# Shaping a nanobody against a Paenibacillus regulator

The target is a putative transcriptional regulator from Paenibacillus, or possibly one domain of it.

Target sequence: MELTVRIRLKDILQERNMSQHQLAKLTDLRPSTISDLCKPTISRVYLSTIAVICGALNISVNDLIVMEPPIPS

Starting nanobody: QVQLQESGGGLVQAGGSLRLSCAASRSIDSFYTLNWYRQPPGMQRELVATIIYNGNTAYADSVKGRFTISRDRARNTVYLQMNSLKPEDTGVYYCNAGSLGYTASDQEDYWGQGTQVTVSS

This is the structural model for those sequences.
Amino acid sequence: MELTVRIRLKDILQERNMSQHQLAKLTDLRPSTISDLCKPTISRVYLSTIAVICGALNISVNDLIVMEPPIPS
Amino acid sequence: QVQLQESGGGLVQAGGSLRLSCAASRSIDSFYTLNWYRQPPGMQRELVATIIYNGNTAYADSVKGRFTISRDRARNTVYLQMNSLKPEDTGVYYCNAGSLGYTASDQEDYWGQGTQVTVSS
Repeated sequence: MELTVRIRLKDILQERNMSQHQLAKLTDLRPSTISDLCKPTISRVYLSTIAVICGALNISVNDLIVMEPPIPS
Repeated sequence: QVQLQESGGGLVQAGGSLRLSCAASRSIDSFYTLNWYRQPPGMQRELVATIIYNGNTAYADSVKGRFTISRDRARNTVYLQMNSLKPEDTGVYYCNAGSLGYTASDQEDYWGQGTQVTVSS
């Protein structure tokens, strides 16, 4: 059994009808930083990036980053 | 406890302008993000504009170029200047202020009671 960590940024942007470009402008992050965080293959993120995104969207770290245990089959 | 009070709504003809104000009972510098949302009739509340602590802004695509969010620290007030109004802009407009707080349980998310904006054709 292997636990996985997922970043929900793509889902949150869709829920808010906010584009990646708008978030990049709001946070002063590079557009590539935002787009990489929205990919399912993302494996690294700076803590400072997490803080800026969570602050700008007024969400907790737990809203952005979730643990997902494997689904038994 | 923080109170947010919106004002400036009303009835306006299409193409007209309105300026919404949101007076805060606590320093607006104490919030990381200040927002305007709107709820069109029969629809879900949607984000319209954001300004964060350093002055960066973002806008919904539907209002970009027509609406401007700003703040006046001396008056402790957030503004939404709405130009070139369309009937689609009709709805209840809400002021929102948020921050993550100093402790995990102290995340702040305050809402005003809303002000009605009606744009007639």

The site of interest spans two stretches of the target's helices and loops, Arg16 to Asp28 and Val52 to Asp63. Numbering runs sequentially along each chain, with no antibody scheme. Every structure and every effect on binding here is computed, not measured. Each trial edits the best design so far, which we call the reference.

## The binder's three loops

The starting nanobody has no reliable placement on the target, so we cannot say what its residues touch. Which way does affinity move with Tyr32 to Gln in CDR1 and Ser99 to Ile in CDR3? Downward, in the prediction. The placement remains uncertain, and the reference stands.

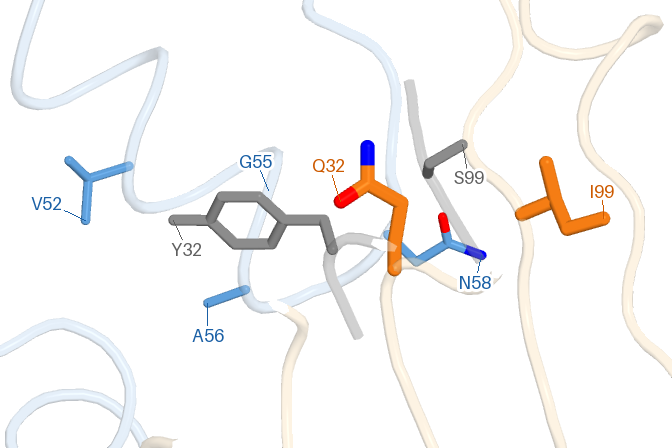
Tyr32 to Gln and Ser99 to Ile near target Gly55 and Asn58, with old side chains gray, new ones orange and target residues blue. Here and below, any dashes link polar atoms that lie close in one sampled model; the discussion ignores those that don't recur across predictions.

Would Ile52 to Thr and Ala58 to Pro, both in CDR2, help or hurt? They hurt the predicted interaction and are dropped. Threonine is less hydrophobic and proline restricts the backbone, but without a dependable complex we cannot blame either.

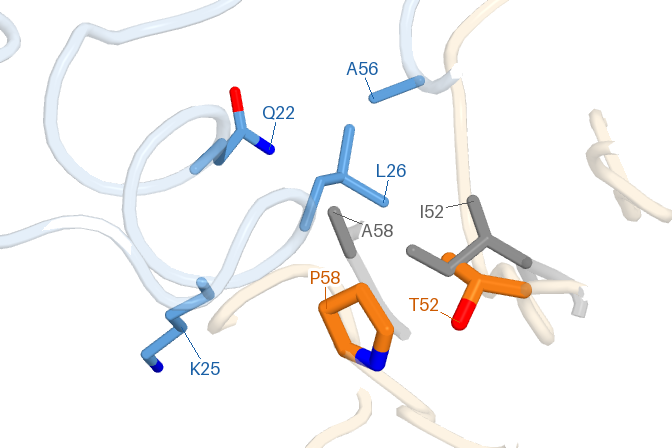
Ile52 to Thr and Ala58 to Pro, with target Gln22, Lys25, Leu26 and Ala56.

What do Thr33 to Asn in CDR1 and Tyr59 to Phe in CDR2 do to affinity? They are predicted to reduce it. No trustworthy contacts emerge to explain why.

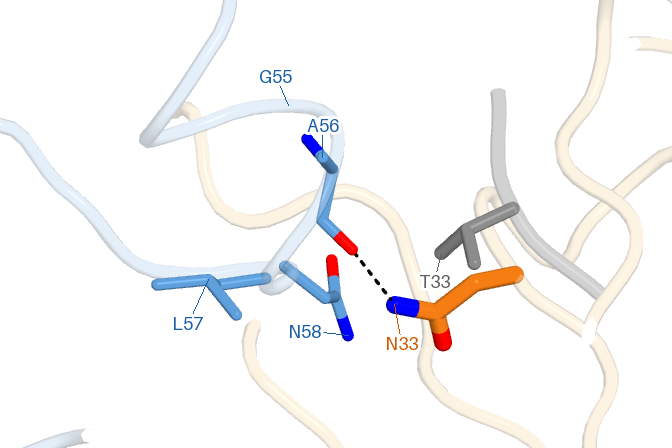
Thr33 to Asn beside target Gly55 through Asn58.

Do Ile52 to Val and Asn56 to Ser, each shortening a CDR2 side chain, undermine the reference? Yes, modelled binding weakens, and the nanobody still finds no convincing position.

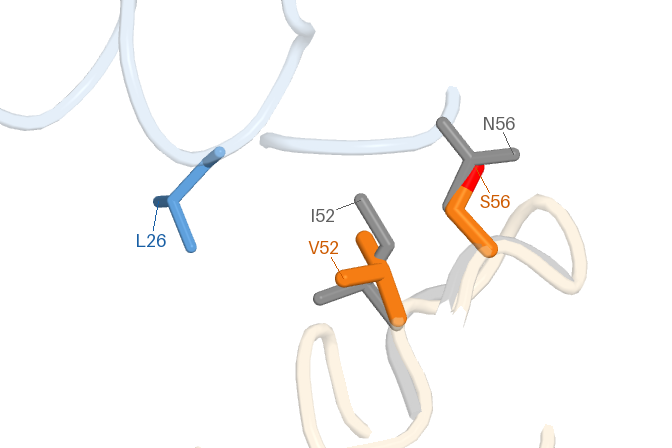
Ile52 to Val and Asn56 to Ser near target Leu26, with the old binder laid onto the new pose.

How does a more hydrophobic variant, with Thr33 to Val and Ser99 to Phe, fare? It fares worse in the prediction, again without a settled placement. The starting design remains the reference.

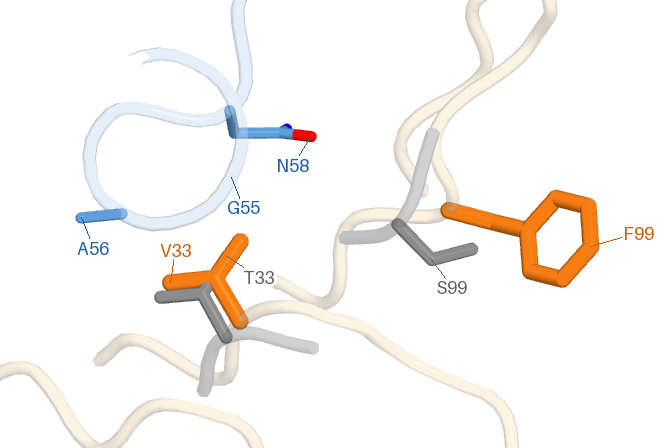
Thr33 to Val and Ser99 to Phe, with target Gly55, Ala56 and Asn58.

Do Tyr32 to Asn in CDR1 and Gln107 to Pro in CDR3 damage binding? They don't; predicted binding improves greatly, and both are carried forward. A credible complex appears, with Pro107 lying against target Asn58, Ile59 and Ser60, and Asn32 grazing target Gly55 and Asn58. Proline may stiffen CDR3 while offering its ring to the target's loop, though this trial cannot divide the credit.

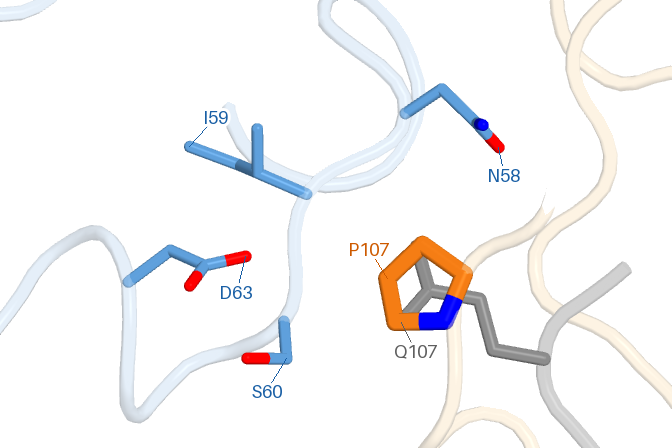
Gln107 to Pro, with target Asn58, Ile59, Ser60 and Asp63.

## CDR2 and the surface around target Leu26

Binder Asn56 rests on target Leu26 and hydrogen-bonds to its backbone and to target Asp28. Binder Ala58 sits against target Gln22 and Leu26. Where does affinity go with Asn56 to Val and Ala58 to Val? Sharply downward, by prediction. The placement becomes unreliable again. Valine's side chain cannot make asparagine's hydrogen bonds, and its branching may crowd the space alanine fills.

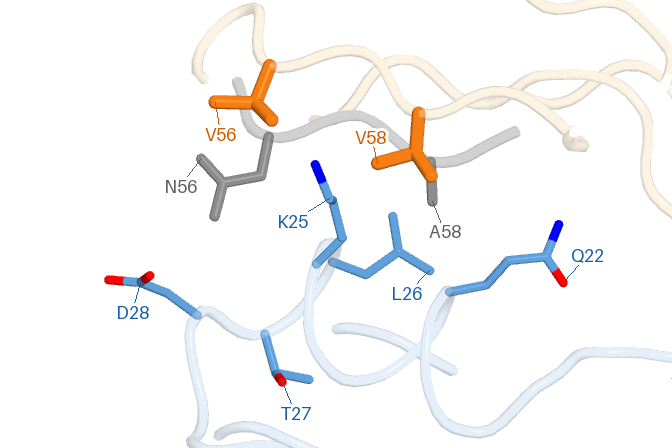
Asn56 to Val and Ala58 to Val, with target Gln22, Leu26 and Asp28.

Binder Thr57 only brushes target Lys25 and Leu26, while Asp106 in CDR3 has no regular partner. Would Thr57 to Ser and Asp106 to Glu help or hurt? They help the modelled interaction and join the reference. Neither position's contacts change, but binder Asn54 gains a hydrogen bond to the backbone of target Leu26, so CDR2 may settle differently.

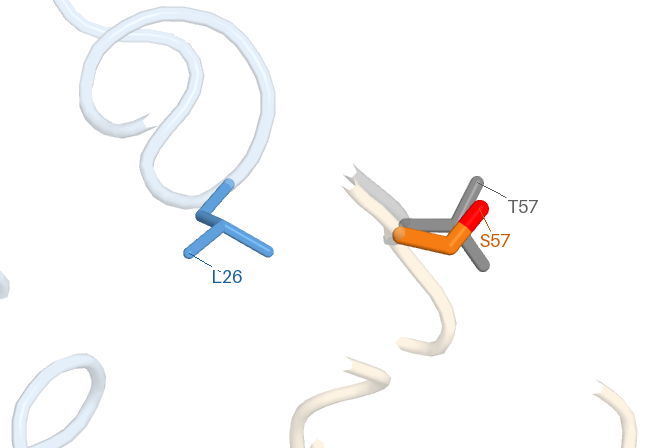
Thr57 to Ser beside target Leu26.

## Target Asn58 and the wider interface

Binder Thr33 leans on target Ala56 and Asn58, and Ser99 makes a backbone hydrogen bond to that asparagine. What do Thr33 to Asn and Ser99 to Val do to affinity? They greatly reduce the predicted affinity and are discarded. Both new residues merely skim the target, the hydrogen bond disappears, and Pro107 loses target Ser60. CDR3 probably shifts in this setting.

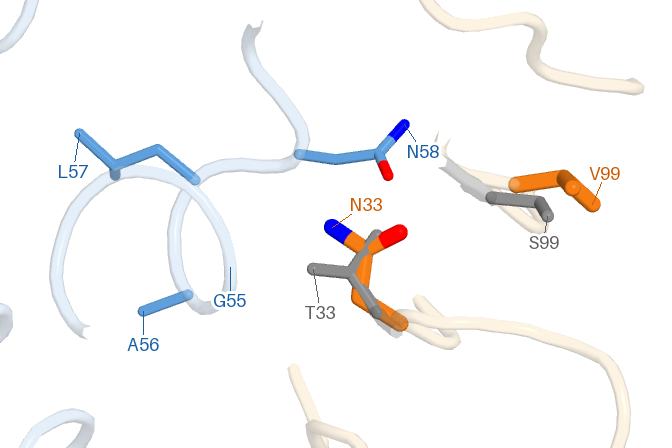
Thr33 to Asn and Ser99 to Val beside target Gly55 through Asn58.

Binder Tyr59 hydrogen-bonds through its backbone to target Gln22. Leu100 does likewise to target Asn58, and presses against that residue and Ile59. Do Tyr59 to Pro and Leu100 to Pro undermine the reference? No, they build on its predicted binding, and both stay.

Pro59 keeps its bond, whereas Pro100 only grazes target Asn58. Binder Asn54 and Asn56 lose bonds to the backbones of target Leu26 and Lys25, respectively. Meanwhile the framework engages, with Leu47 meeting target Met18 and Asp61 hydrogen-bonding to target Ser19. The prolines may favor an orientation whose broader footprint outweighs the losses.

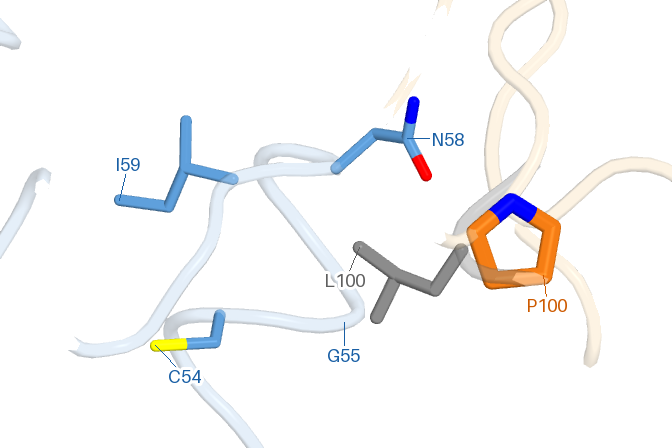
Leu100 to Pro, with target Cys54, Gly55, Asn58 and Ile59.

Binder Thr33 now rests on target Asn58, which Glu108 touches lightly. How does the variant with Thr33 to Asn and Glu108 to Tyr fare? Worse, in the prediction, so the reference holds. Tyr108 finds no lasting contact. Asn33 and Gly101 gain hydrogen bonds to target Asn58, and Asn32 and Tyr102 engage target Gly55, but Pro107 comes off the target's loop. The added contacts apparently cannot replace that packing.

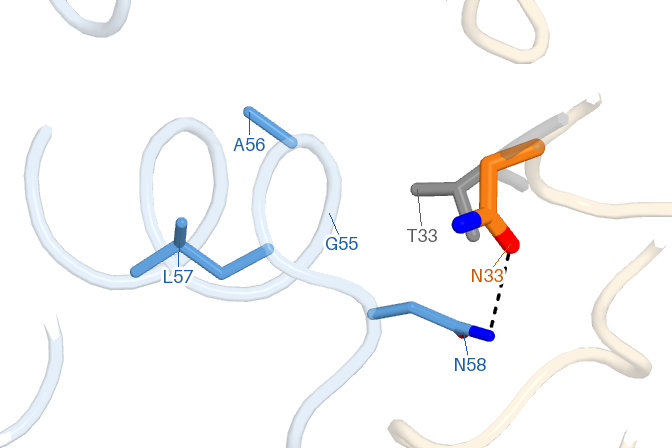
Thr33 to Asn, with target Gly55, Ala56, Leu57 and Asn58.

Binder Glu108 and Asp109 both brush target Asn58. Do Glu108 to Tyr and Asp109 to Asn damage binding? They do; computed binding suffers, and neither is kept. Tyr108 makes a backbone hydrogen bond to target Asn58, yet Pro107 again loses its seat. Both variants with Tyr108 share that loss, suggesting that the bulky ring displaces its neighbor.

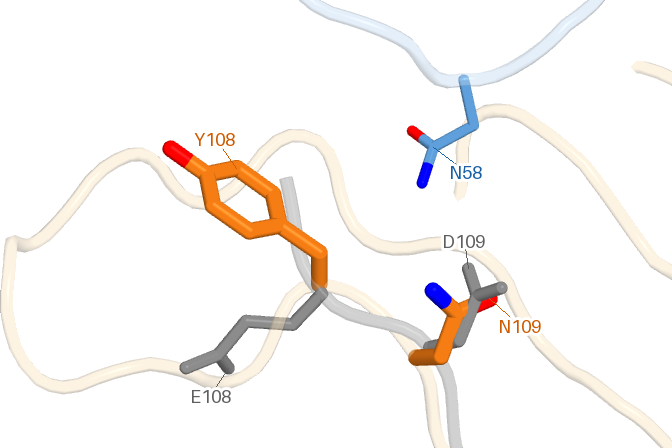
Glu108 to Tyr and Asp109 to Asn beside target Asn58.

Binder Tyr53 covers target Gly55, while Ser57 skims target Lys25 and Leu26. Which way does affinity move with Tyr53 to Lys and Ser57 to Asn? Steeply downward, as modelled. Asn57 behaves much like serine, but Lys53 makes no stable contact. Asn32 also loses the hydrogen bond and packing it has by now with target Asn58, and Leu47 leaves target Met18. A flat ring probably suits the backbone exposed at a glycine better than a flexible, charged chain does.

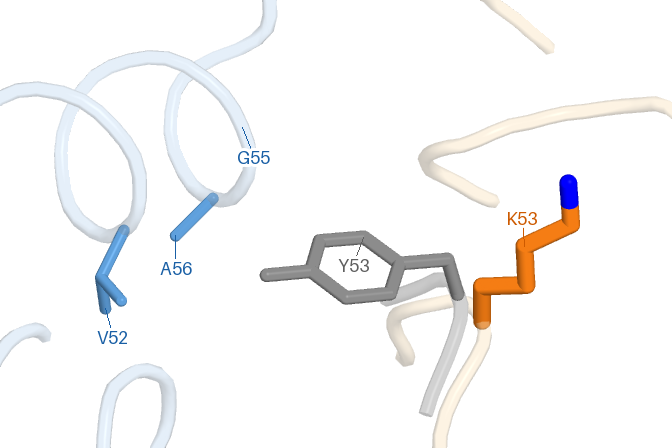
Tyr53 to Lys, with target Val52, Gly55 and Ala56.

In the unchanged reference, Asn32 bonds to target Asn58, Gly98 grazes it, Asn56 bonds to target Leu26 and Asp28, and Pro107 lies along target Asn58 to Ser60. Would Asn32 to Tyr, Asn56 to His, Gly98 to Ser and Pro107 to Leu help or hurt? They hurt predicted binding badly. No reliable complex remains, plausibly because several anchors change at once.

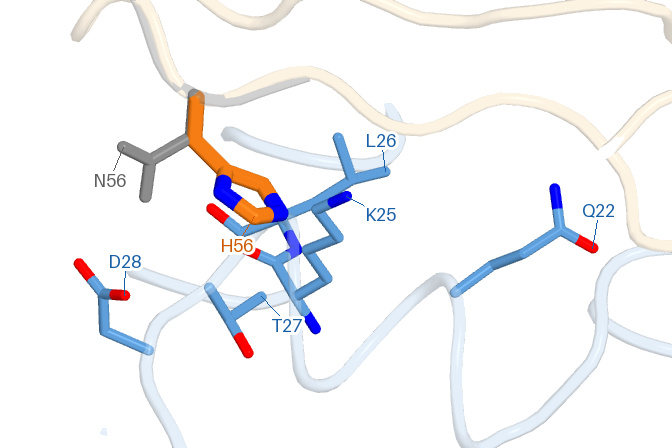
Asn56 to His near target Leu26 and Asp28, with the variant laid onto the earlier design's pose.

Beside Gly98 and its light contact, binder Ser99 still makes its backbone hydrogen bond to target Asn58. What do Gly98 to Ala and Ser99 to Thr do to affinity? They cut the expected affinity sharply and are dropped. That bond disappears, Asn32 releases target Asn58, and Leu47 leaves target Met18, although Pro100 gains packing on target Asn58. Two added methyl groups may be enough to reshape CDR3.

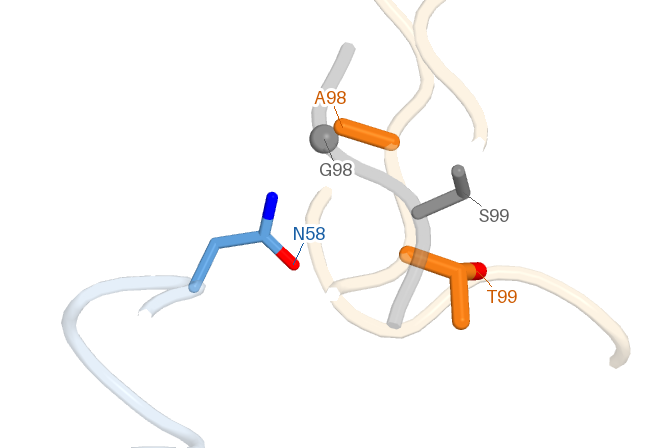
Gly98 to Ala and Ser99 to Thr beside target Asn58.

Binder Thr33, Ser99 and, faintly, Asp109 all contact target Asn58, while Thr103 has no steady partner. Do Thr33 to Asn, Ser99 to Val, Thr103 to Gly and Asp109 to Asn undermine the reference? No, they improve its predicted binding, and all four are adopted. Asn33 hydrogen-bonds to the backbone of target Ala56, Val99 keeps the backbone bond to target Asn58, and Asn32 gains packing on target Gly55. Contacts at binder positions 103 and 109 are unchanged.

The first two edits are the very pair that fared much worse earlier. The prolines acquired since, or the two accompanying edits, may let the loops accommodate them.

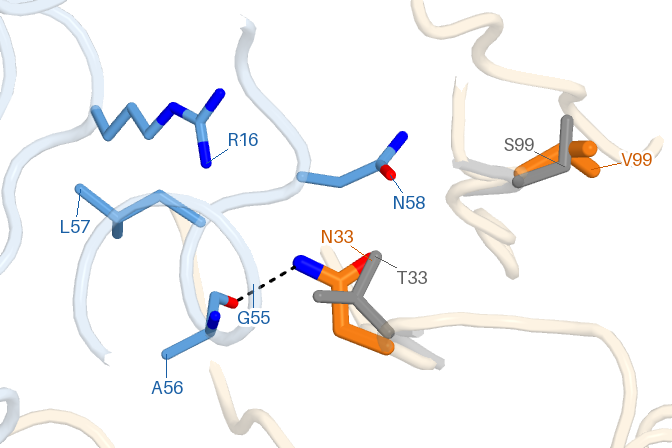
Thr33 to Asn and Ser99 to Val, with target Arg16 and Gly55 through Asn58.

With binder Asn33 bonded to target Ala56 and Gly98 brushing target Asn58, how do Asn33 to Tyr and Gly98 to Leu fare? Far worse, by prediction. The complex loses its definition, perhaps because these larger side chains lack room.

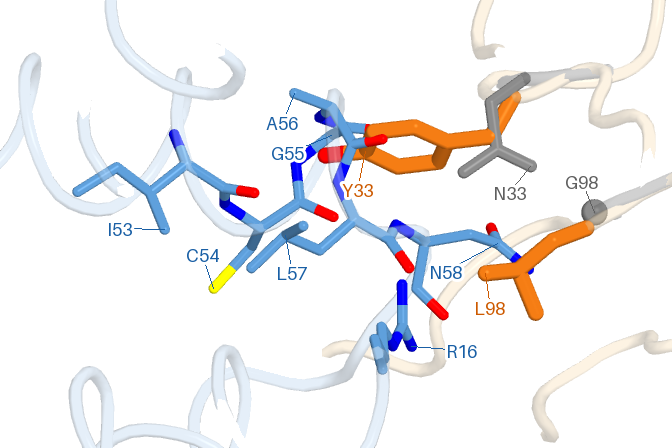
Asn33 to Tyr and Gly98 to Leu near target Ala56 and Asn58, with the variant laid onto the earlier design's pose.

Back in the reference, Thr50 rests on target Leu26, Tyr53 covers target Gly55, and Gly98 and Asn109 graze target Asn58. Do Thr50 to Asn, Tyr53 to Gln, Gly98 to Ser and Asn109 to Leu damage binding? They do; modelled binding suffers severely. No dependable placement survives. Lost CDR2 packing could contribute, as could a side chain at binder position 98.

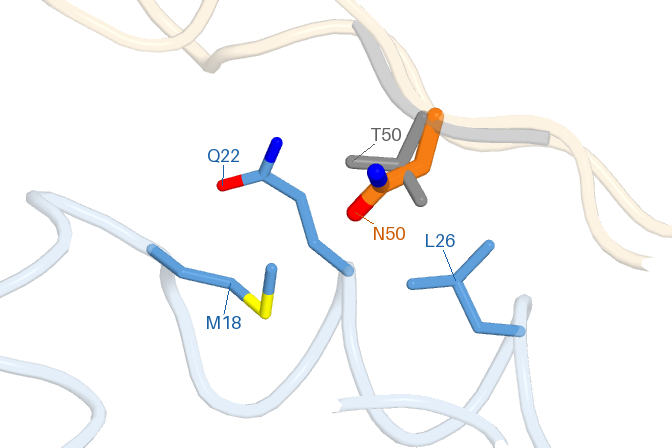
Thr50 to Asn, with target Met18, Gln22 and Leu26.

In the same reference, Asn33 bonds to target Ala56, Pro59 now just skims target Gln22 and Lys25, and Gly98 and Asn109 brush target Asn58. Where does affinity go with Asn33 to His, Pro59 to Val, Gly98 to Ala and Asn109 to Ser? Far downward, in the prediction. The pose is too uncertain to explain it, though every variant replacing Gly98 shows a large loss.

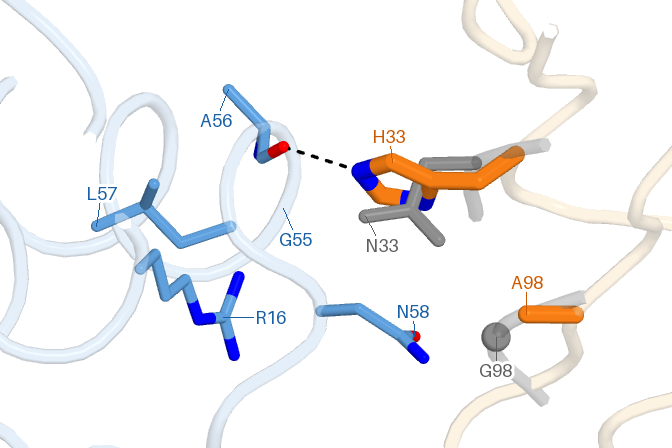
Asn33 to His and Gly98 to Ala near target Ala56 and Asn58, with the variant laid onto the earlier design's pose.

## The whole interface

The best design is the current reference, carrying Asn32, Asn33, Ser57, Pro59, Val99, Pro100, Gly103, Glu106, Pro107 and Asn109. It is predicted to bind far better than the start, with a confidently modelled interface.

Final sequence: QVQLQESGGGLVQAGGSLRLSCAASRSIDSFNNLNWYRQPPGMQRELVATIIYNGNSAPADSVKGRFTISRDRARNTVYLQMNSLKPEDTGVYYCNAGVPGYGASEPENYWGQGTQVTVSS

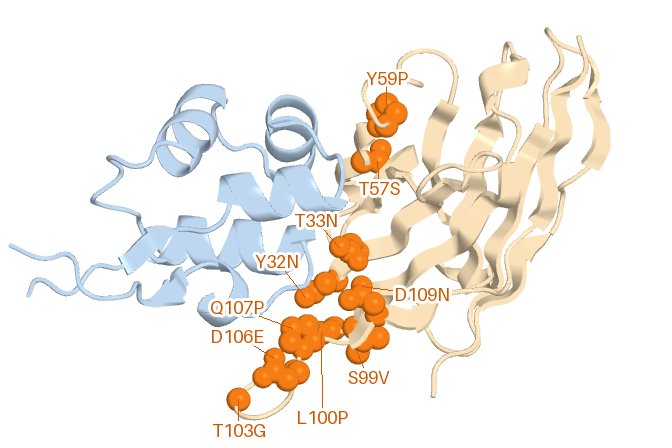
The final complex, with the target pale blue, the binder pale orange and side chains that differ from the start as orange spheres.

So what does this target want? Along its Gly55 to Ser60 stretch, the predictions favor compact polar side chains at binder positions 32 and 33, an aromatic ring at 53, proline at 107, and backbone hydrogen bonds from 99 and 108 to target Asn58. Around target Leu26, they favor modest packing groups in binder Thr50, Ile52 and Ala58, with a hydrogen-bonding amide at Asn56. Framework Leu47, Asp61 and Lys64 extend the interface to target Met18, Ser19 and His21, respectively. Binder Glu106 lies near the like charge of target Asp63, a possible liability that no trial isolates.

The predictions disfavor rings at binder positions 33 and 108, and replacing Tyr53, Asn56, Gly98 or Pro107. Since the edits always come in groups, these preferences are inferred, and each may depend on the loop around it.